The starting design was a 70-residue minibinder modelled against a Bacillus phage ABA sandwich domain-containing protein, with its first helix lying across a largely helical surface of the target. All structures and changes in binding were computed, not measured in the laboratory.

Target sequence: MITLKKETLERMNTLLAVKVMGFKWGRDETFKEEGWIQGEKKNEYTFVRSFKPSTNLEHAWMIANQLTKDNGLIQDGKLVRELDSFDLNFECGIWESEFSITSSKGYWKVEAKTPELAISLSALVFAGVGITEFQKEMKEE

Starting binder sequence: SRRPRDADTFSVVILPLDGDPPDIIRIEMGPYDPDDPAAVTEATRREAESLAAFFRRLGLDPYVRNNPAQ

Co-folded model of the target and the binder:
């Protein structure tokens, strides 16, 4: 089993939370706990105490569900990247995941030992994290 | 996006940590342009290197592998 450093996994999880899910870290006043909050309406928001899609399949499926339900990535209420298809496959001991961009762009297929890692990495690439270097100056986190 | 015939593809390979895990392999293709396969190959290579640099900033140790056309 591949074992990535804890710090790397945590950075990936944070990027997925912020860039893909639109979560904001904050304190839920009802439960008086810190966590991830999605939504701006007082009566229609989601609170999750923990979001670890790189190591938790249920959390990784939250990503896949959102992207497929929204037909892509939504940022600031706008569809910024349209999803063509989502493929998840297991073959010869390896999981393969791909979120395809509509039309004749290239593809980025991720192969990993677990489905949650494959989904997480492919979603991160779909959100443009790896290619933002060409469109923006490089940024430190 | 299946087998580009005129241009190379590239994989960003993340080296395994301890143990015998499979690599995380990314197959990256830039925009297909049959008019200039060398330009497309170079663009795809640049995208793979950019992605590798991003993974290095995350603390991973990736390398870029060229997969020649055909």
């Amino acid at each position: 089993m591949i074992t990535l450093k804890k710090e790397t996994l945590e950075r990936m999880n944070t990027l997925l939370a912020v860039k893909v899910m639109g979560f904001k870290w904050g304190r839920d006043e009802t439960f008086k706990e810190e966590g991830w909050i999605q939504g701006e309406k007082k009566n229609e928001y989601t609170f999750v105490r923990s979001f670890k899609p790189s190591t938790n399949l249920e959390h990784a499926w939250m990503i896949a569900n959102q992207l497929t339900k929204d037909n892509g990535l939504i940022q600031d209420g706008k569809l910024v990247r349209e999803l063509d298809s989502f493929d998840l496959n297991f073959e010869c001991g390896i999981w393969e995941s791909e979120f395809s961009i509509t039309s004749s762009k290239g593809y980025w297929k991720v192969e990993a030992k677990t489905p949650e890692l494959a989904i997480s990495l492919s979603a991160l690439v779909f959100a443009g994290v790896g290619i933002t270097e060409f469109q923006k100056e490089m940024k430190e986190e | 996006s299946r087998r580009p015939r005129d241009a190379d593809t590239f994989s960003v390979v993340i080296l395994p940590l301890d143990g015998d895990p499979p690599d995380i392999i990314r197959i990256e293709m830039g925009p297909y342009d049959p008019d200039d396969p060398a330009a497309v190959t170079e663009a795809t290579r640049r995208e793979a290197e950019s992605l590798a640099a991003f993974f290095r900033r995350l603390g991973l140790d990736p390398y870029v592998r060229n997969n020649p056309a055909q």

The interface was mainly hydrophobic. Along the binder helix, Leu51 rested on target Val125, Phe54 on target Leu15 and Val129, and Phe55 on target Leu121. Binder Ser50 lay against target Phe134 and hydrogen-bonded to the backbone of target Gly130. The backbones of binder Arg57 and Leu58 bonded to target Arg11 and Thr8, respectively, and binder Leu60, in the following loop, covered target Leu4 and Thr8.

## Positions 1 and 28

The mutant carrying serine 1 to tyrosine and glutamate 28 to serine was predicted to engage the target less strongly than its parent, the starting design. Tyr1 gave the previously free terminus a contact with target Tyr107, while position 28, on the binder's second strand, still only grazed target Tyr107 and Trp108. No lost contact explained the decline, and the parent was retained.

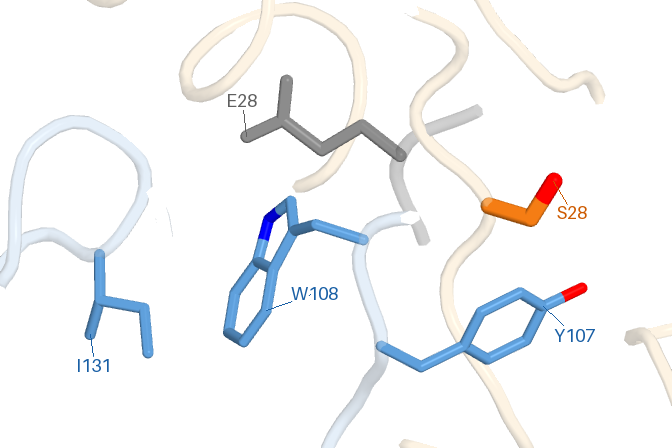
Glutamate 28 (gray) to serine (orange), with target Tyr107, Trp108 and Ile131 in blue. In every panel, a dashed line is a polar contact in that particular model; the description keeps to bonds found in a majority of the models.

## Positions 17 and 57

The predicted consequence of leucine 17 to valine with arginine 57 to serine was roughly preserved binding. Loop position 17 stayed at the margin, near target Lys5. Position 57 lost its backbone hydrogen bond to target Arg11, while binder Glu47 gained a bond to target Trp108, which may have compensated. Neither replacement was carried forward.

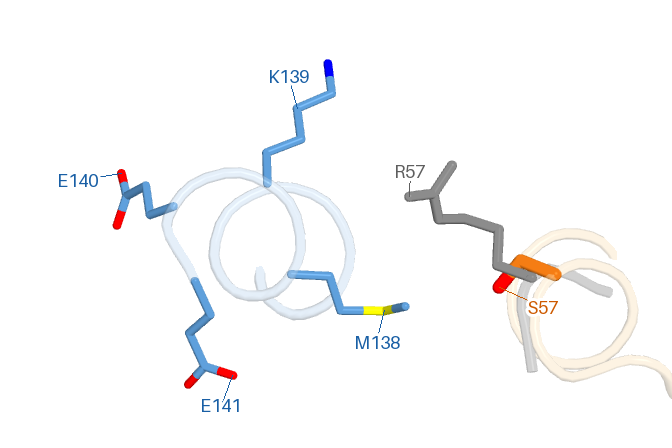
Arginine 57 to serine, with target Met138 through Glu141.

## Position 3

Arginine 3 to histidine was expected to leave binding about as it was. The arginine had no steady partner, whereas His3 hydrogen-bonded to target Glu98 and lay against target Tyr107. However, the binder shifted, and its Phe54 and Phe55 lost contact with target Leu15 and Leu121, respectively. Gains in the loop may thus have been offset along the helix, and the parent was kept.

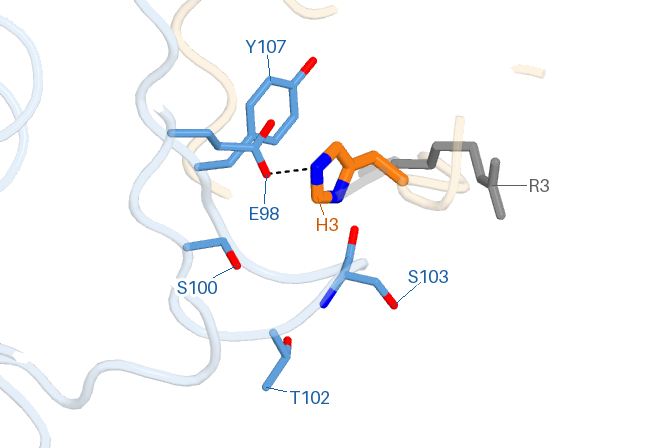
Arginine 3 to histidine near target Glu98 and Tyr107, with the parent superimposed on the new pose.

## Position 54

With phenylalanine 54 to isoleucine, the predicted interface was worse than the parent's. The binder could no longer be placed reliably, and the mutant was set aside. The phenyl ring had spanned target Leu15 and Val129, and a shorter, beta-branched side chain may have filled that space poorly despite being hydrophobic.

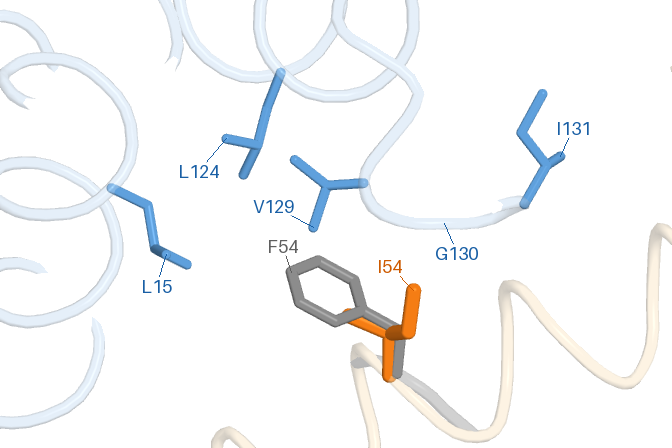
Phenylalanine 54 to isoleucine, overlaid on the parent's pose, with target Leu15, Leu124 and Val129.

## Positions 28 and 51

The mutant combining glutamate 28 to methionine and leucine 51 to glutamine was predicted to bind less avidly than the parent. Met28 formed a backbone hydrogen bond with target Lys109, and Gln51 still met target Val125, but the binder moved and its Leu60 left target Thr8. Placing a polar amide against valine may have been costly, although the two replacements were not separated. Both were dropped.

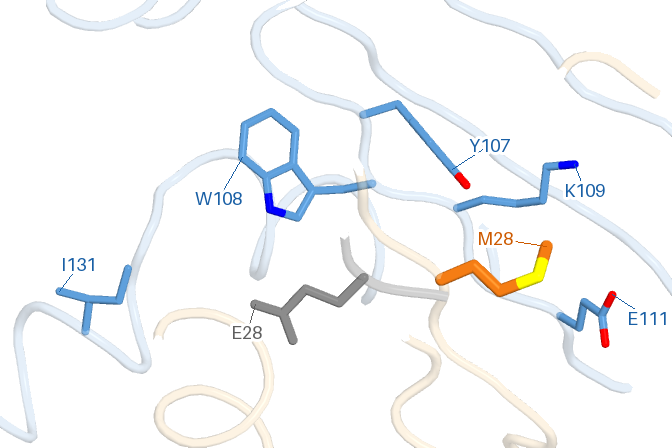
Glutamate 28 to methionine, with target Tyr107, Trp108 and Lys109.

## Position 57

For arginine 57 to isoleucine, binding was expected to be weaker than the parent's. The backbone hydrogen bond to target Arg11 disappeared, and Ile57 only brushed target Arg11, Ile131 and Gln135. The binder also shifted, gaining a salt bridge from its Arg3 to target Glu98 but losing the contact between its Leu60 and target Thr8. A branched hydrophobic residue may have suited this partly polar edge poorly, and arginine was retained.

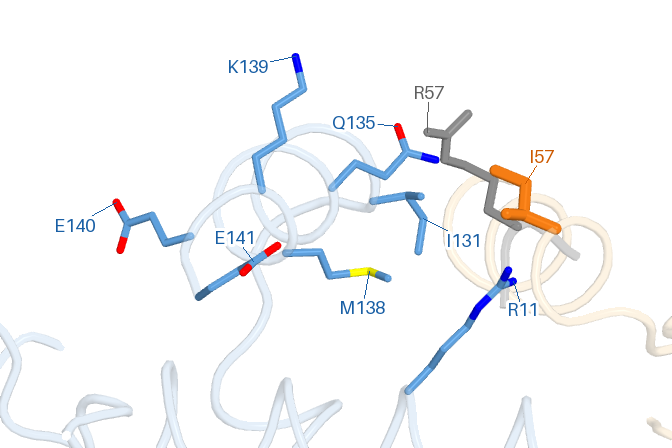
Arginine 57 to isoleucine, with target Arg11, Ile131 and Gln135.

## Positions 46 and 57

The mutant with arginine 46 to isoleucine and arginine 57 to alanine was computed to engage the target less strongly than the parent. Helix position 46 had no steady partner in either form, and Ala57 lost the backbone bond to target Arg11. Because the Ser57 mutant had lost that bond without penalty, this alone did not explain the result. The parent was unchanged.

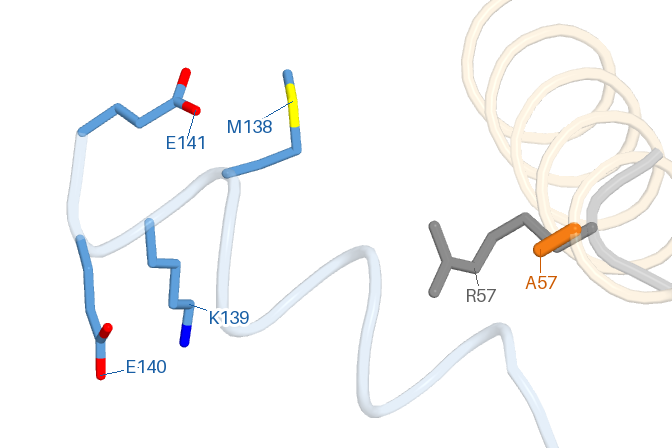
Arginine 57 to alanine, with target Met138 through Glu141.

## Positions 16, 55 and 57

Together, proline 16 to isoleucine, phenylalanine 55 to lysine and arginine 57 to glutamate weakened predicted binding. No dependable pose emerged, and the mutant was discarded. In the parent, Pro16 had only skimmed target Ile2, whereas Phe55 had covered target Leu121. Introducing a charge at that hydrophobic contact was a plausible cause, but the altered loop or the charge reversal at position 57 could also have contributed.

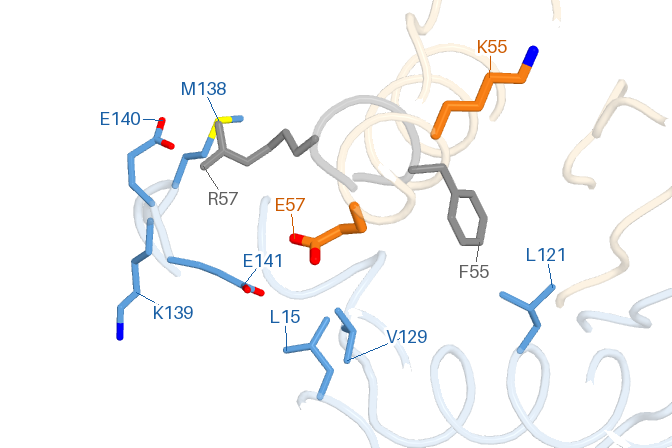
Phenylalanine 55 to lysine and arginine 57 to glutamate, overlaid on the parent's pose, with target Leu15, Leu121 and Met138.

## Positions 3, 21 and 22

Arginine 3 to histidine, proline 21 to leucine and proline 22 to alanine were together expected to improve binding. His3 again reached target Glu98 and Tyr107, this time without the losses along the helix, and binder Ile25 gained contact with target Leu121. Positions 21 and 22 had little contact before or after. Since His3 alone had been neutral, removing the prolines probably mattered, perhaps by relaxing the loop before the second strand. This mutant became the parent.

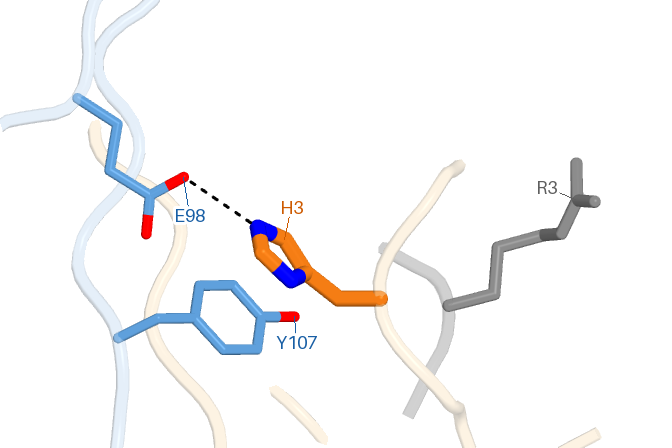
Arginine 3 to histidine beside target Glu98 and Tyr107, with the earlier binder superimposed on the new pose.

## Positions 51 and 60

With leucine 51 to histidine and leucine 60 to alanine, the predicted interface was better than the parent's. Leu51 had shared a backbone hydrogen bond with target Gly130. His51 also bonded to that backbone and nestled among target Val125, Gly128, Gly130 and Ile131, suggesting that a ring able to both pack and hydrogen-bond suited the site. Ala60 gave up contact with target Thr8. Elsewhere, binder Leu17 gained a backbone bond with target Ile2, while binder Tyr32 lost bonds to target Glu98 and Lys105. Neither replacement could be credited alone, and both were carried forward.

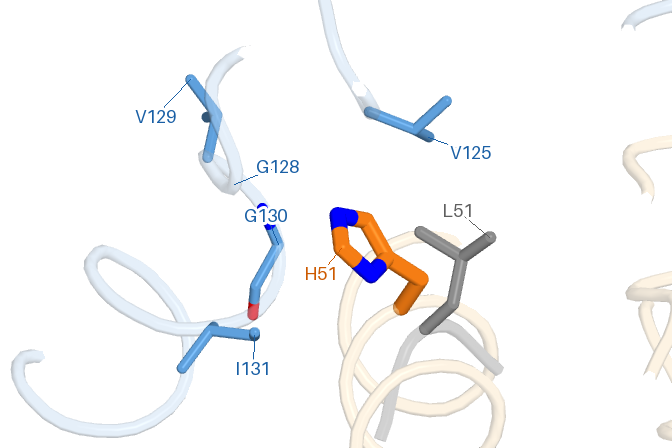
Leucine 51 to histidine, with target Val125 and Gly128 through Ile131.

## Position 9

The threonine 9 to glutamate mutant was predicted to bind far less avidly than the parent. It had no reliable placement and was not kept. Thr9 had only grazed target Tyr107, so its contacts did not explain so large a loss. Threonine favors beta structure, and a longer, charged residue may have disturbed the binder's first strand.

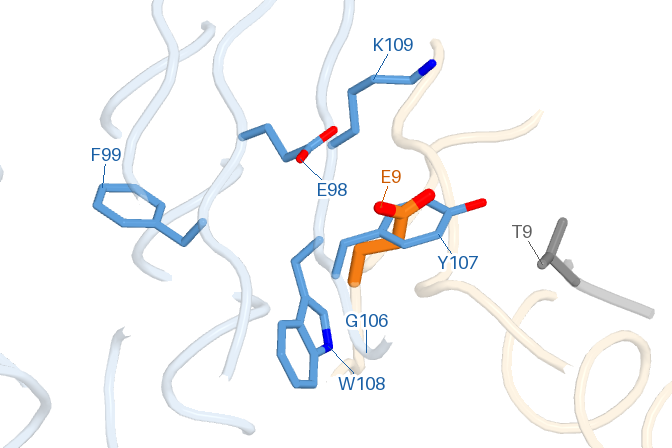
Threonine 9 to glutamate, overlaid on the parent's pose, with target Glu98, Tyr107 and Lys109.

## Positions 2, 15 and 32

For arginine 2 to phenylalanine, leucine 15 to phenylalanine and tyrosine 32 to isoleucine, binding was expected to be far weaker than the parent's. Of these loop residues, only Tyr32 had been well engaged, bonding through its backbone to target Ser104 and resting on target Lys105. Arg2 and Leu15 had lightly touched target Glu98 and Thr3, respectively. The mutant's pose was too uncertain to suggest a cause, and the parent stood.

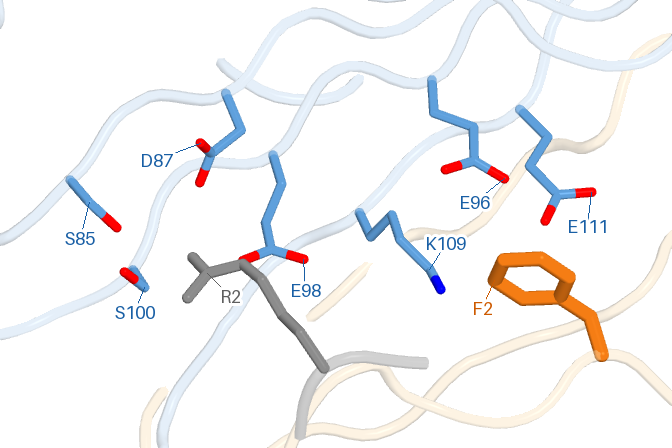
Arginine 2 to phenylalanine, overlaid on the parent's pose, with target Asp87, Glu96 and Glu98.

## Position 31

The proline 31 to glycine mutant was modelled to engage the target far more strongly than the parent. Pro31 had leaned on target Trp108, whereas Gly31 merely skirted target Ser104 through Tyr107. Meanwhile, binder His3 gained packing and a hydrogen bond with target Ser104. The benefit was therefore probably indirect, with a more flexible backbone letting nearby segments settle against the target. This mutant became the parent.

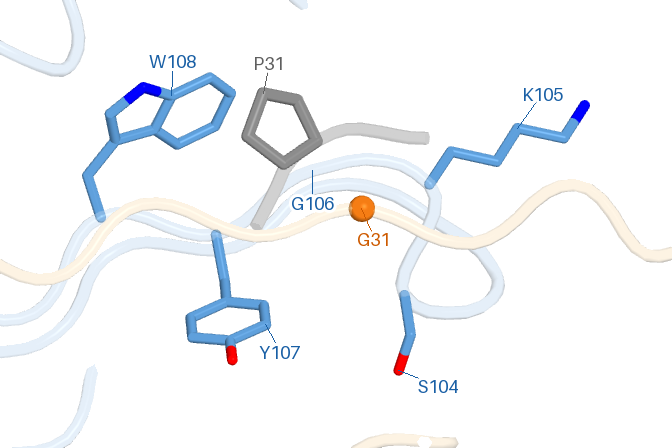
Proline 31 to glycine, with target Ser104 through Trp108.

## Positions 54 and 57

The computed consequence of phenylalanine 54 to histidine with arginine 57 to glutamine was essentially preserved binding. In this parent, Phe54 lay against target Leu15, Gly130 and Glu133. His54 kept the Gly130 contact and bonded to the backbone of target Val129, suggesting that another flat ring could serve. Position 57 exchanged a salt bridge with target Glu137 for a backbone bond to target Arg11. Neither replacement was adopted.

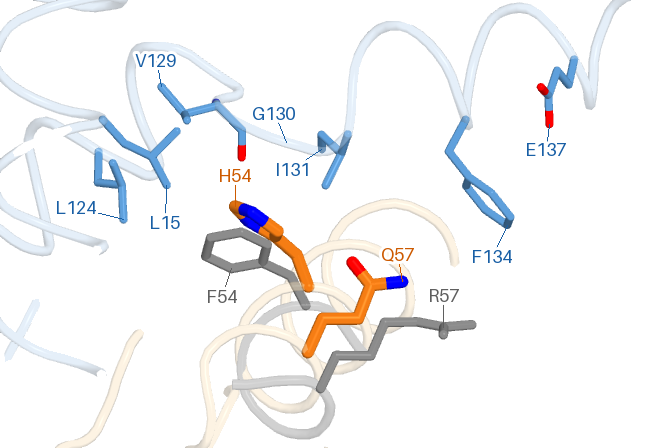
Phenylalanine 54 to histidine and arginine 57 to glutamine, with target Leu15, Val129, Gly130 and Glu137.

## Position 50

Serine 50 to glutamate was expected to leave binding much as it was. Both side chains rested on target Ile131, so this helix position apparently had room for a longer, charged residue. Near the target's amino terminus, binder Leu17 and Asp18 gained contacts as binder Ile14 lost them. Serine was retained.

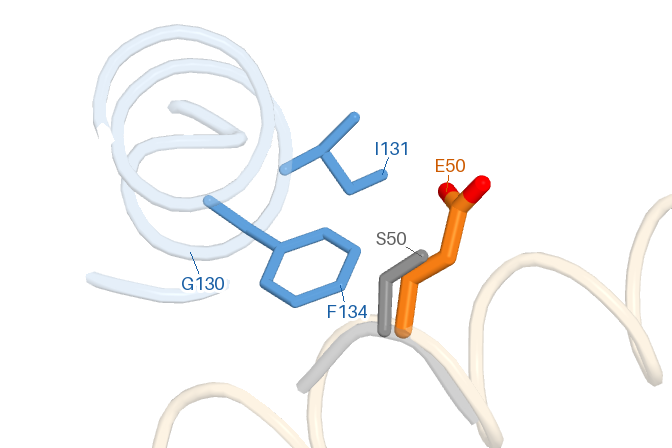
Serine 50 to glutamate, with target Gly130, Ile131 and Phe134.

## Positions 23 and 54

With aspartate 23 to glycine and phenylalanine 54 to leucine, the predicted interface was far worse than the parent's. The binder found no trustworthy pose, and the mutant was rejected. Asp23 had made a backbone bond to target Thr3 and a salt bridge with target Lys113. Glycine removed that charge, while leucine removed the ring that had met target Leu15. Either loss could have been responsible, though the second echoed the isoleucine result at position 54.

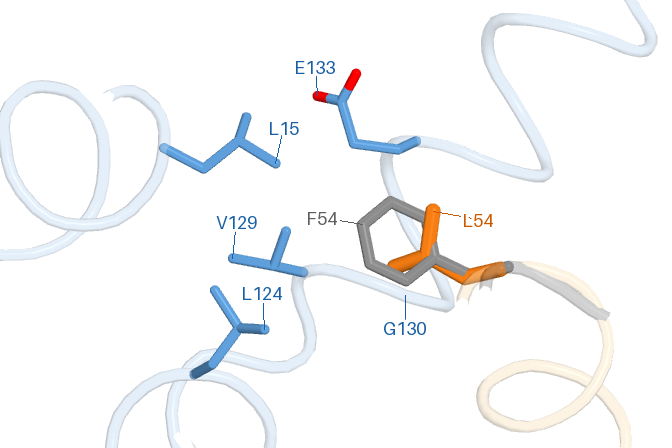
Phenylalanine 54 to leucine, overlaid on the parent's pose, with target Leu15, Gly130 and Glu133.

## The final design and the target's preferences

The best design carried His3, Leu21, Ala22, Gly31, His51 and Ala60, and was predicted to bind far better than the start, with a confidently modelled interface.

Final binder sequence: SRHPRDADTFSVVILPLDGDLADIIRIEMGGYDPDDPAAVTEATRREAESHAAFFRRLGADPYVRNNPAQ

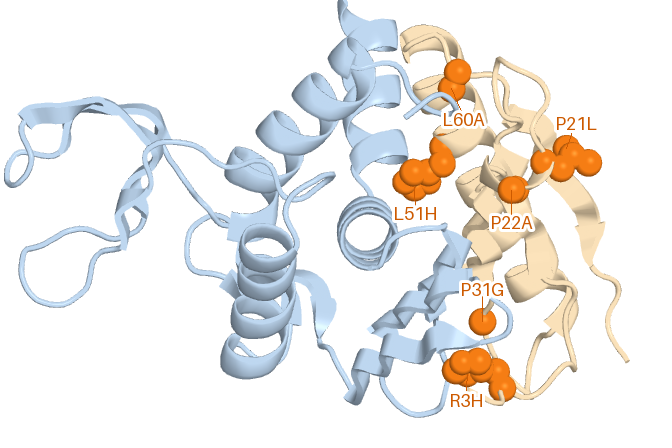
The final complex, with the target in pale blue, the binder in pale orange and side chains differing from the start as orange spheres.

The predictions favored a binder that covered the target's hydrophobic helices while pairing with its strand. On the binder helix, they favored histidine at 51 near target Gly130, an aromatic ring at 54, and large hydrophobic residues at 55 and 58. The binder's second strand made backbone bonds with target Tyr107, Lys109 and Glu111. Its Ile25, Ile27 and Met29 supplied hydrophobic packing, and its Arg26 and Glu28 formed salt bridges with target Glu111 and Lys109, although these roles were not tested singly. In the binder loops, the favored combination was glycine at 31, histidine at 3 facing target Glu98, Ser104 and Tyr107, no prolines at 21 and 22, and aspartate at 23 beside target Lys113.

Binder position 50 accepted serine or glutamate, and position 57 arginine, serine or glutamine. The predictions argued against glutamate at 9, aliphatic residues at 54 and isoleucine at 57, and more tentatively, since they came with other replacements, against glutamine at 51, lysine at 55 and glycine at 23.